# Side-chain replacements in an antibody Fv modelled against CesT

The antibody Fv covered a largely helical surface of the Tir chaperone protein (CesT) from Variovorax, together with adjoining strands and a loop. Hydrophobic side chains lined this surface, with charged and polar residues around them.

Target sequence: MSEARSPWREQFIDLALELRRQAGKPAASFQDAPDAPIGMKFHLDGVLFQVTHLDGTGTAADRFLLRCHFGPMPADQMDDALEQALSLNLGMARSGSGVLGIDESLDHLVYSCFVSLRGATHENISEALGDLARLAHEWRAAHAVTLH

Starting Fv: VH: DVQLQESGPSLVKPSQTLSLTCSVTGDSIDSRQLSWIRKFPGNRLEYMGYVLTGFFEVYNPSLKSRISITRDTSKNQYYLDLNSVTTEDTATYYCANIYDFYWGQGTLVTVSA VL: DIVLTQSPATLSVTPGNSVSLSCRASQSVSNNLHWYQQKSHESPRLLIKAASTLESGIPSRFSGSGSGTDFTLSINSVETEDFGMYFCQQKNFLRVTFGGGTKLEIK

Folding the sequences together gives this model.
């Protein structure tokens, strides 16, 4: 059967290019392998985001993975930060909304979730990213962490 | 300008579910986040929970599993449900955006037989 | 849990005099401490954010100071419209607590 891009992969690419444009980045193209992950990283208000479309042909093609880096794990408050993250994860399990975890390469607290492409627009995604960036800044302030 | 308005019953019997609505209106209806806060007789304030629609749902542990906050996107309304109420749940209930510091007017709910 | 202890519970003052209201946190909240005024039958009104930043539209007779665990709201030359309840509030990421409040009343 055809291995052309799904409508969902096309929608993700359009969204990602618009988010890239708003971040002030030059236009770009994605490598066109329909069954391979594609994605990008960008900053919004000093907060690192990553969006990834994992499988353009599978049953999860209607969603993308969003990662929001809250910031470095606070070495002098590690127990409190871990306990808070675990408690939040338990609460979020009711809604199925996402998970807090540690990115091993950066030692960051990272919020990770799937976002539906059904009804996704540049406007509503940008608003959600802005809200997540505010939460990241609140977390940094609460733990007195700064980025290098 | 964003406006928040609470509505719902003013009297609820013990053991029932308290259900309140927060309606969001104004120039920008982009708030995907909402908190519920209550003020008891005697002026003590209690933070009840926070929702960022689609991402976070966080509740005060003192309310355990009795609380839920949900949204109807077609109506731009948020709902508070508090199960198994007692007279200790009598309070003025506020919806608020704690990041932009907007508060609703508040609605008094009395729990009595 | 971070406990905010406000003192005094009630403060009686003659208009024209200056007052200070205390908020003490059980652990450091850095500068994530906010002050609200609430008059009878009204919603809380933000006065000071981030310990010391005066909110737009709030008279300059209000000021905030402190960091870490000890915070002060000061009102220079109290006016009759200043009477009411005052609350401090902290936010540790998604955990929010309020102080017990100080009632400012006419002497």
């Amino acid at each position: 059967m055809s291995e052309a891009r799904s409508p969902w992969r096309e929608q993700f690419i359009d969204l990602a290019l618009e988010l890239r444009r708003q971040a002030g980045k030059p236009a770009a193209s994605f490598q066109d392998a329909p069954d391979a992950p594609i994605g990008m990283k960008f900053h919004l208000d000093g907060v690192l985001f990553q969006v990834t479309h994992l499988d353009g042909t599978g049953t999860a093609a209607d969603r993308f993975l969003l990662r929001c880096h809250f910031g470095p794990m606070p070495a002098d408050q590690m127990d409190d930060a871990l306990e808070q993250a675990l408690s939040l994860n338990l609460g979020m399990a009711r809604s199925g909304s996402g998970v807090l975890g540690i990115d091993e390469s950066l030692d960051h607290l990272v919020y990770s979730c799937f976002v539906s492409l059904r009804g996704a627009t540049h406007e509503n995604i940008s608003e959600a990213l802005g809200d997540l960036a505010r939460l990241a800044h609140e977390w940094r302030a609460a733990h007195a962490v700064t980025l290098h | 300008d964003v406006q928040l308005q609470e509505s719902g019953p003013s009297l609820v019997k013990p053991s029932q579910t308290l259900s309140l609505t927060c309606s969001v209106t104004g120039d920008s209806i982009d708030s995907r986040q909402l908190s519920w806060i209550r003020k008891f007789p005697g002026n003590r304030l209690e933070y009840m929970g926070y929702v960022l629609t689609g991402f976070f749902e966080v509740y005060n542990p003192s309310l355990k599993s009795r609380i839920s906050i949900t949204r109807d996107t077609s109506k731009n309304q948020y709902y508070l449900d508090l199960n198994s109420v007692t007279t200790e749940d009598t309070a003025t209930y506020y919806c608020a955006n704690i990041y932009d510091f907007y508060w609703g007017q508040g609605t008094l709910v009395t729990v009595s037989a | 849990d971070i406990v905010l202890t406000q003192s005094p519970a009630t403060l009686s003052v003659t208009p024209g005099n200056s007052v200070s209201l205390s908020c003490r946190a059980s652990q450091s909240v850095s500068n994530n401490l906010h002050w609200y005024q609430q008059k009878s039958h009204e919603s809380p009104r933000l006065l000071i954010k981030a310990a010391s930043t005066l909110e737009s539209g709030i008279p300059s007779r209000f000021s905030g100071s402190g960091s870490g665990t000890d915070f002060t709201l000061s009102i220079n030359s109290v006016e009759t419209e200043d009477f009411g309840m005052y609350f401090c509030q902290q936010k540790n990421f998604l955990r929010v607590t309020f102080g017990g409040g100080t009632k400012l009343e006419i002497k």

All structures and binding outcomes were computer predictions, and none was measured. Numbering ran sequentially along each chain, rather than by an antibody convention. Binder residues are labelled heavy or light, and the parent in each round was the best design so far.

## Round 1

The replacement was F to Y at light position 93, in CDR-L3. In short, binding was likely far worse.

Light F93 had nestled among target F70, Q84, L88, L135, E138 and W139, whereas the variant could not be placed reliably. Tyrosine adds only a hydroxyl, so this largely hydrophobic pocket may have lacked room or a hydrogen-bonding partner for it.

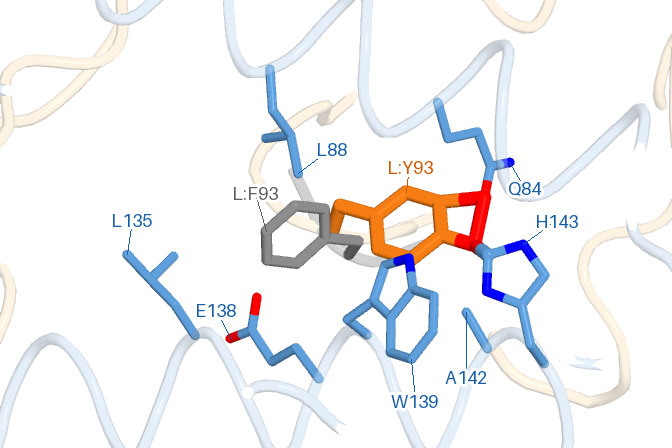
Light F to Y at position 93 near target L88, L135 and W139, with the old side chain gray, the new one orange and target residues blue. Only one of the repeated predictions is pictured each time, with dashes for its possible hydrogen bonds; the discussion ignores those that don't recur across predictions.

## Round 2

The replacements were L to K at heavy position 52 and F to L at light position 93. This variant was predicted to bind far more weakly than the parent.

Heavy L52, in CDR-H2, had rested on target D131 and L132. No dependable complex emerged. Lysine may have brought charge too near a hydrophobic patch, or leucine may have underfilled the pocket of light F93.

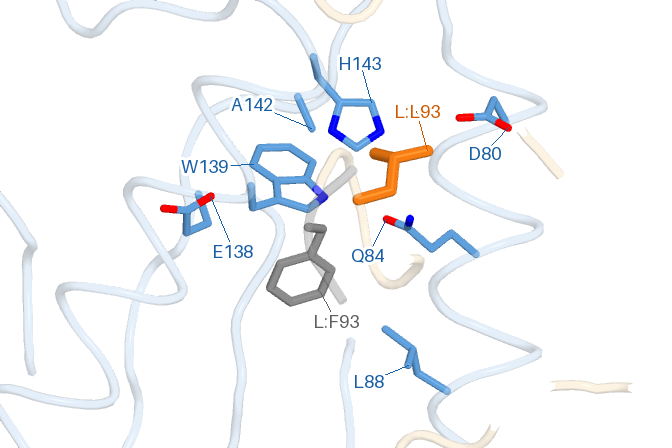
Light F to L at position 93, overlaid on the parent's pose, near target L88, E138 and W139.

## Round 3

The heavy chain received D to I at position 30, R to Y at 32 and Y to R at 99, and the light chain N to V at 92. With these applied, predicted binding was greatly reduced.

Heavy D30 had lain near the like-charged target E127, and heavy Y99 against target L135 and E138. Heavy R32 and light N92 had only grazed the target. Any relief of repulsion was apparently insufficient, and the uncertain pose left the cause unresolved.

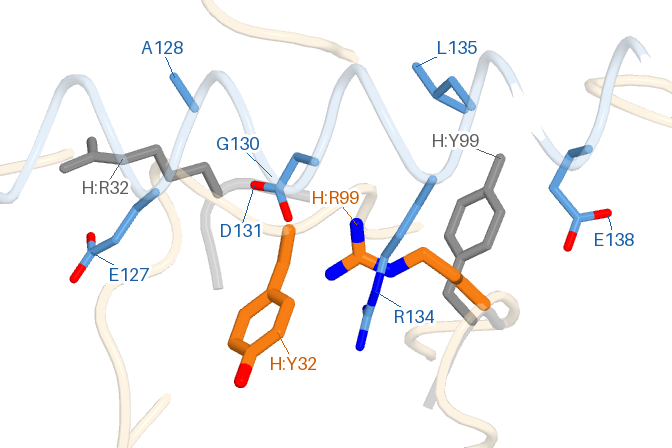
Heavy Y to R at position 99 and R to Y at 32, overlaid on the parent's pose, near target E127, D131, L135 and E138.

## Round 4

For F to W at heavy position 55, in CDR-H2, the likely result was worse binding.

Heavy F55 had sat among target L66, Y111, C113, V115, A128 and L132, with backbone hydrogen bonds to target S97 and Y111. The variant had no trustworthy pose, suggesting that the larger indole ring fitted poorly into this recess between strands and helix.

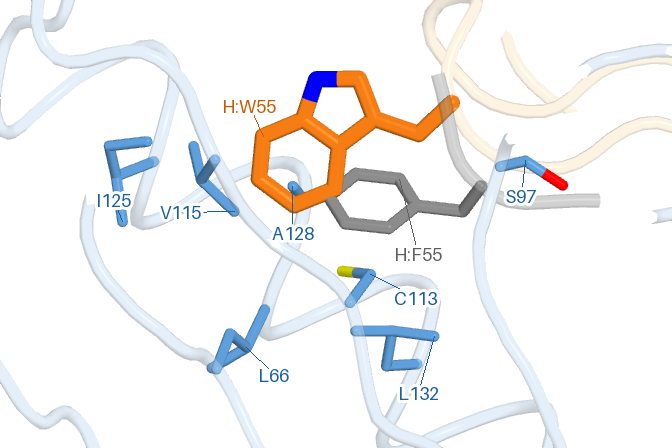
Heavy F to W at position 55, near target L66, C113, V115 and L132.

## Round 5

Heavy CDR-H1 received I to R at position 29 and Q to G at 33. The variant was expected to bind more strongly than the parent, and both replacements were carried forward.

Neither new residue touched the target consistently, although heavy Q33 had brushed target D131 and R134. Elsewhere, heavy R32 settled against target E127 and D131, light N92 hydrogen-bonded to target D80, and heavy D30 no longer lay close to target E127. The benefit was probably indirect, perhaps through a reshaped loop.

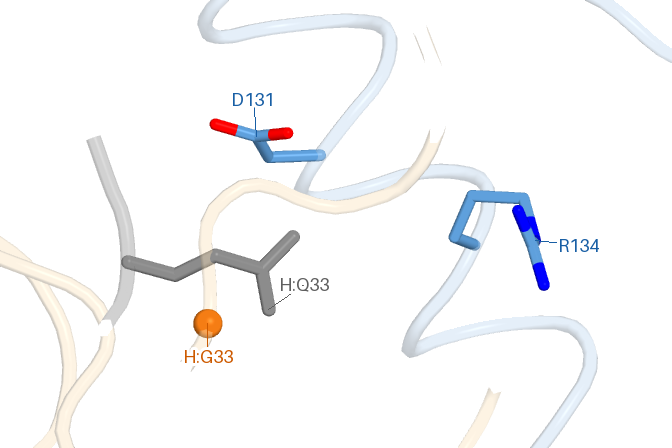
Heavy Q to G at position 33, near target D131 and R134.

## Round 6

The replacements were S to T at heavy position 31, L to R at 52 and F to W at 56, with N to Q at light position 92. Together they sharply reduced predicted binding.

Heavy L52 had contacted target D131 and L135, and heavy F56 target F70, M92, Y111 and L135. Light N92 had hydrogen-bonded to target D80 and Q84, while heavy S31 was peripheral. All four side chains grew, so crowding was plausible, but no reliable structure was available to show it.

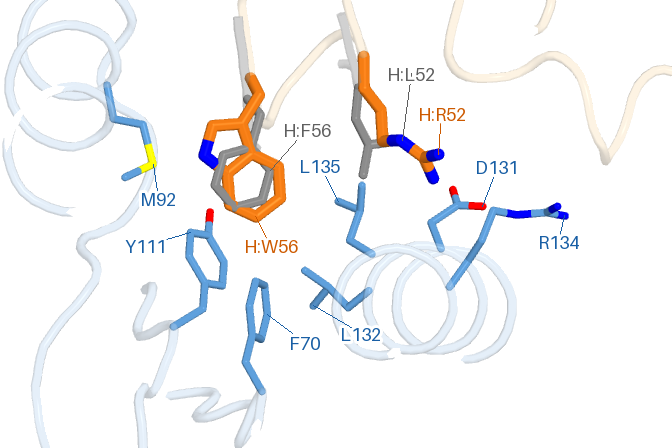
Heavy F to W at position 56 and L to R at 52, near target F70, M92, Y111, D131 and L135.

## Round 7

The heavy chain received E to I at position 57 and Y to P at 99, and the light chain N to R at 92 and R to L at 95. Binding was likely better, and the variant became the parent.

Heavy E57 had lacked a stable contact, whereas I57 lay against target S95 and made backbone hydrogen bonds to S95 and S97. Heavy P99 retained contact with target E138. Light R92 traded hydrogen bonds to target D80 and Q84 for a salt bridge with D80 and a hydrogen bond to Q77. Light position 95 gave up its own bridge to target D80, and its leucine met target S87 and L88.

This exchange plausibly kept the acid paired while adding hydrophobic cover. The pose also shifted, however, and no single replacement could be credited.

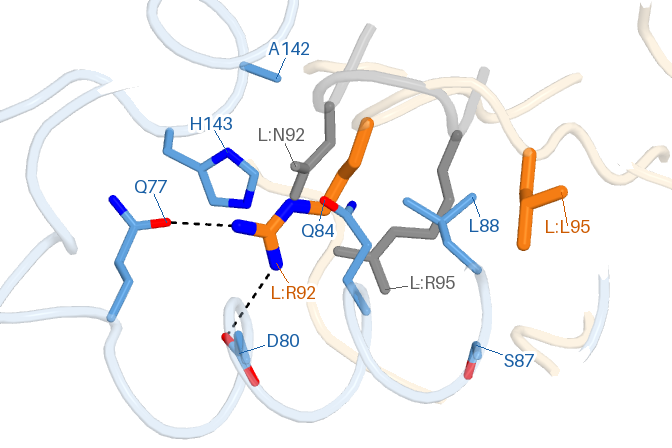
Light N to R at position 92 and R to L at 95, near target Q77, D80, S87 and L88.

## Round 8

F to I at heavy position 56 was combined with R to L at light position 92, F to V at 93 and L to F at 95. The variant was predicted to bind much more weakly than the parent.

Heavy I56 kept only target Y111, and light V93 only target W139. Light L92 touched target Q84 but lost the salt bridge, while light F95 kept target S87 without L88. The small branched side chains probably could not fill the space that the two original rings had occupied.

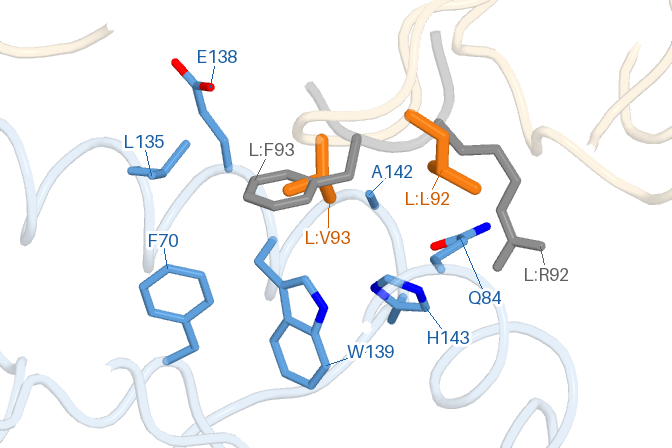
Light F to V at position 93 and R to L at 92, near target F70, Q84, L135 and W139.

## Round 9

With I to F at heavy position 57, plus N to R at light position 32, L to V at 94 and L to G at 95, predicted binding fell steeply.

Light L94 and L95 had together covered target S87, L88 and L135. Heavy I57 had engaged the target loop, and light N32 had skimmed target A142. The variant's placement was uncertain, but shortening both leucines may have removed useful hydrophobic packing.

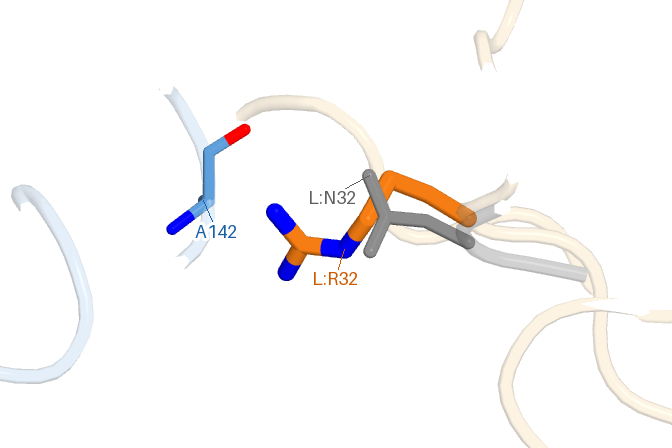
Light N to R at position 32, overlaid on the parent's pose, near target A142.

## Round 10

For L to P at heavy position 52 and I to S at 57, the likely outcome was much worse binding.

Heavy P52 kept target L135 and gained a backbone hydrogen bond to R134, but lost D131 and L132. Heavy S57 no longer held target S95 or S97, and heavy V58 left target G91 and M92. These changes suggested a distorted CDR-H2, possibly reflecting proline's restricted backbone.

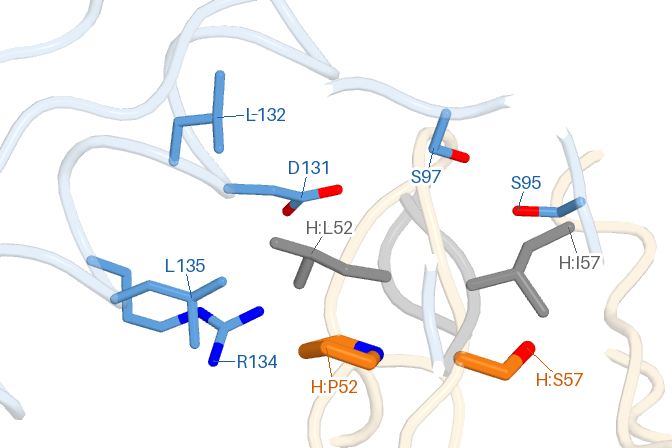
Heavy L to P at position 52 and I to S at 57, near target S95, S97, D131 and L132.

## Round 11

The variant with V to L at heavy position 58 was expected to bind more strongly than the parent, and it was carried forward.

Heavy L58 retained target G91 and M92 and also reached L88. Backbone hydrogen bonds from heavy F55 to target S97 and from heavy I67 to target R94 were lost. The longer side chain's hydrophobic packing presumably outweighed those losses.

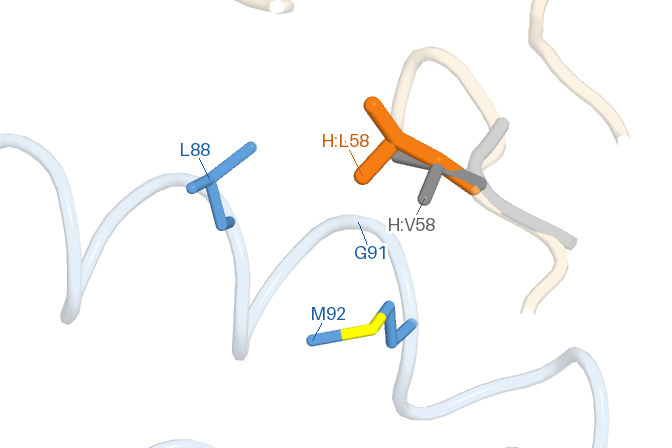
Heavy V to L at position 58, near target L88, G91 and M92.

## Round 12

The heavy chain received D to P at position 30, L to I at 52, I to D at 57 and P to G at 99. With these applied, predicted binding was markedly reduced.

Heavy I52 exchanged target L135 for A128, G99 scarcely reached target E138, and P30 lost a glancing contact with target R134. Heavy D57 still met target S95 and S97, while heavy F55 moved from target C113 to I125. These modest changes did not clearly explain so large a decline.

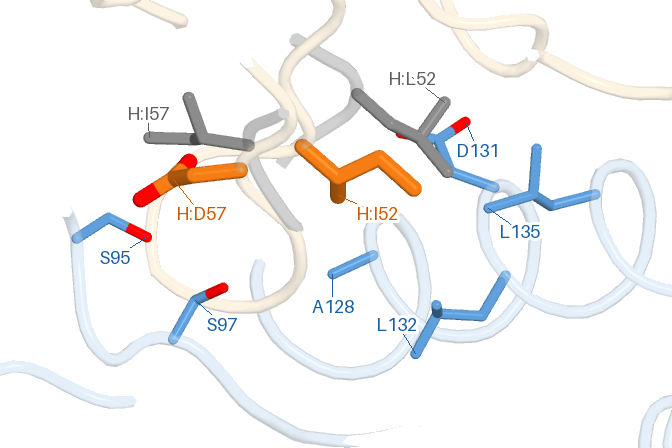
Heavy I to D at position 57 and L to I at 52, near target S95, S97, D131 and L132.

## Round 13

For R to I at light position 92 and L to V at 95, binding was likely unchanged, and the parent was retained.

Light I92 made a backbone hydrogen bond to target Q84 in place of the salt bridge with D80. Light V95 only brushed target Q84 and L88, where leucine had packed. Neither the bridge nor the full reach of leucine therefore seemed essential.

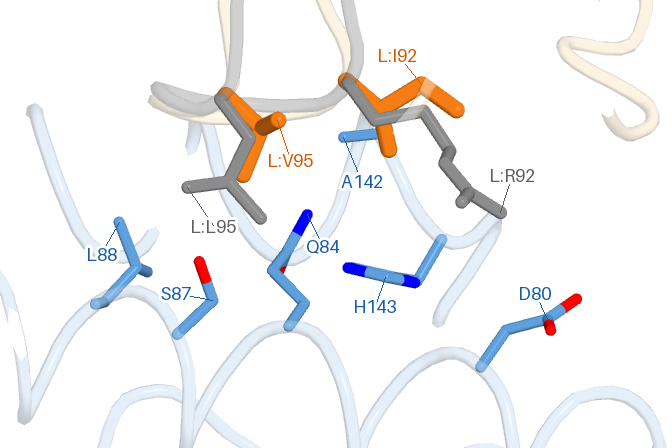
Light R to I at position 92 and L to V at 95, near target D80, Q84 and L88.

## Round 14

The variant with D to R at heavy position 30 and N to H at light position 32 was predicted to bind about as well as the parent, which was kept.

Heavy R30 turned a marginal contact with target R134 into a backbone hydrogen bond, and light H32 grazed target A142. Heavy R32 also gained a salt bridge with target D131. Such polar contacts may have added little because water competes for them at an interface's edge.

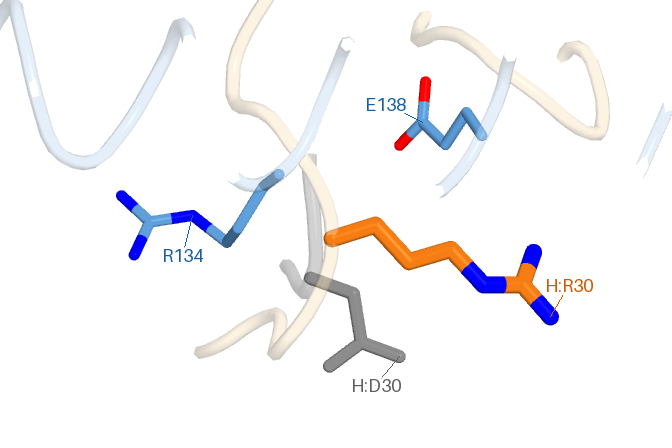
Heavy D to R at position 30, near target R134 and E138.

## Round 15

With F to V at heavy position 55 and I to T at 57, plus R to K at light position 92 and F to M at 93, predicted binding was greatly reduced.

No convincing pose was obtained. Heavy I57 had held the target loop, and light R92 had paired with target D80. Heavy F55 and light F93 had each filled a hydrophobic pocket, so losing both rings was a plausible, though unisolated, cause.

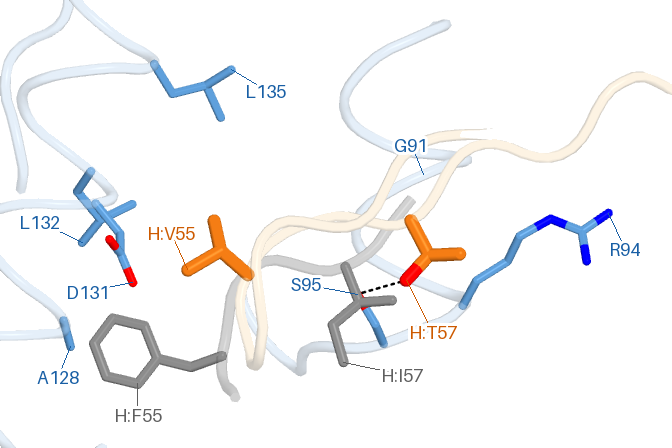
Heavy F to V at position 55 and I to T at 57, near target S95, A128, L132 and L135.

## What the predictions favored at this target

The best design came from round 11 and combined the replacements of rounds 5, 7 and 11. Its modelled interface was confident, and its predicted binding far exceeded that of the starting Fv.

Final Fv: VH: DVQLQESGPSLVKPSQTLSLTCSVTGDSRDSRGLSWIRKFPGNRLEYMGYVLTGFFILYNPSLKSRISITRDTSKNQYYLDLNSVTTEDTATYYCANIPDFYWGQGTLVTVSA VL: DIVLTQSPATLSVTPGNSVSLSCRASQSVSNNLHWYQQKSHESPRLLIKAASTLESGIPSRFSGSGSGTDFTLSINSVETEDFGMYFCQQKRFLLVTFGGGTKLEIK

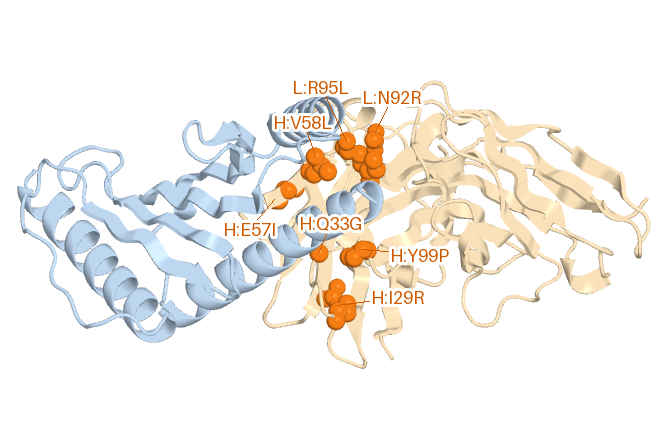
The whole final complex, with the target pale blue, the binder pale orange and side chains that differ from the start as orange spheres.

The predictions favored phenylalanine in two hydrophobic pockets: heavy F55 among target L66, C113, V115 and L132, and light F93 among target F70, L88, L135 and W139. Leucine was preferred to valine at heavy position 58, where it reached target L88. Heavy L52, F56 and I57 and light L94 supplied further packing, with I57 also making backbone hydrogen bonds to the target loop. Changes at those positions were tested only in combination.

At the edge, heavy R32 and light R92 complemented target E127 and D80, although light positions 92 and 95 tolerated isoleucine and valine together. The changes to avoid were tryptophan at heavy position 55, tyrosine at light position 93 and, less certainly, smaller side chains in either pocket or charge or proline at heavy position 52.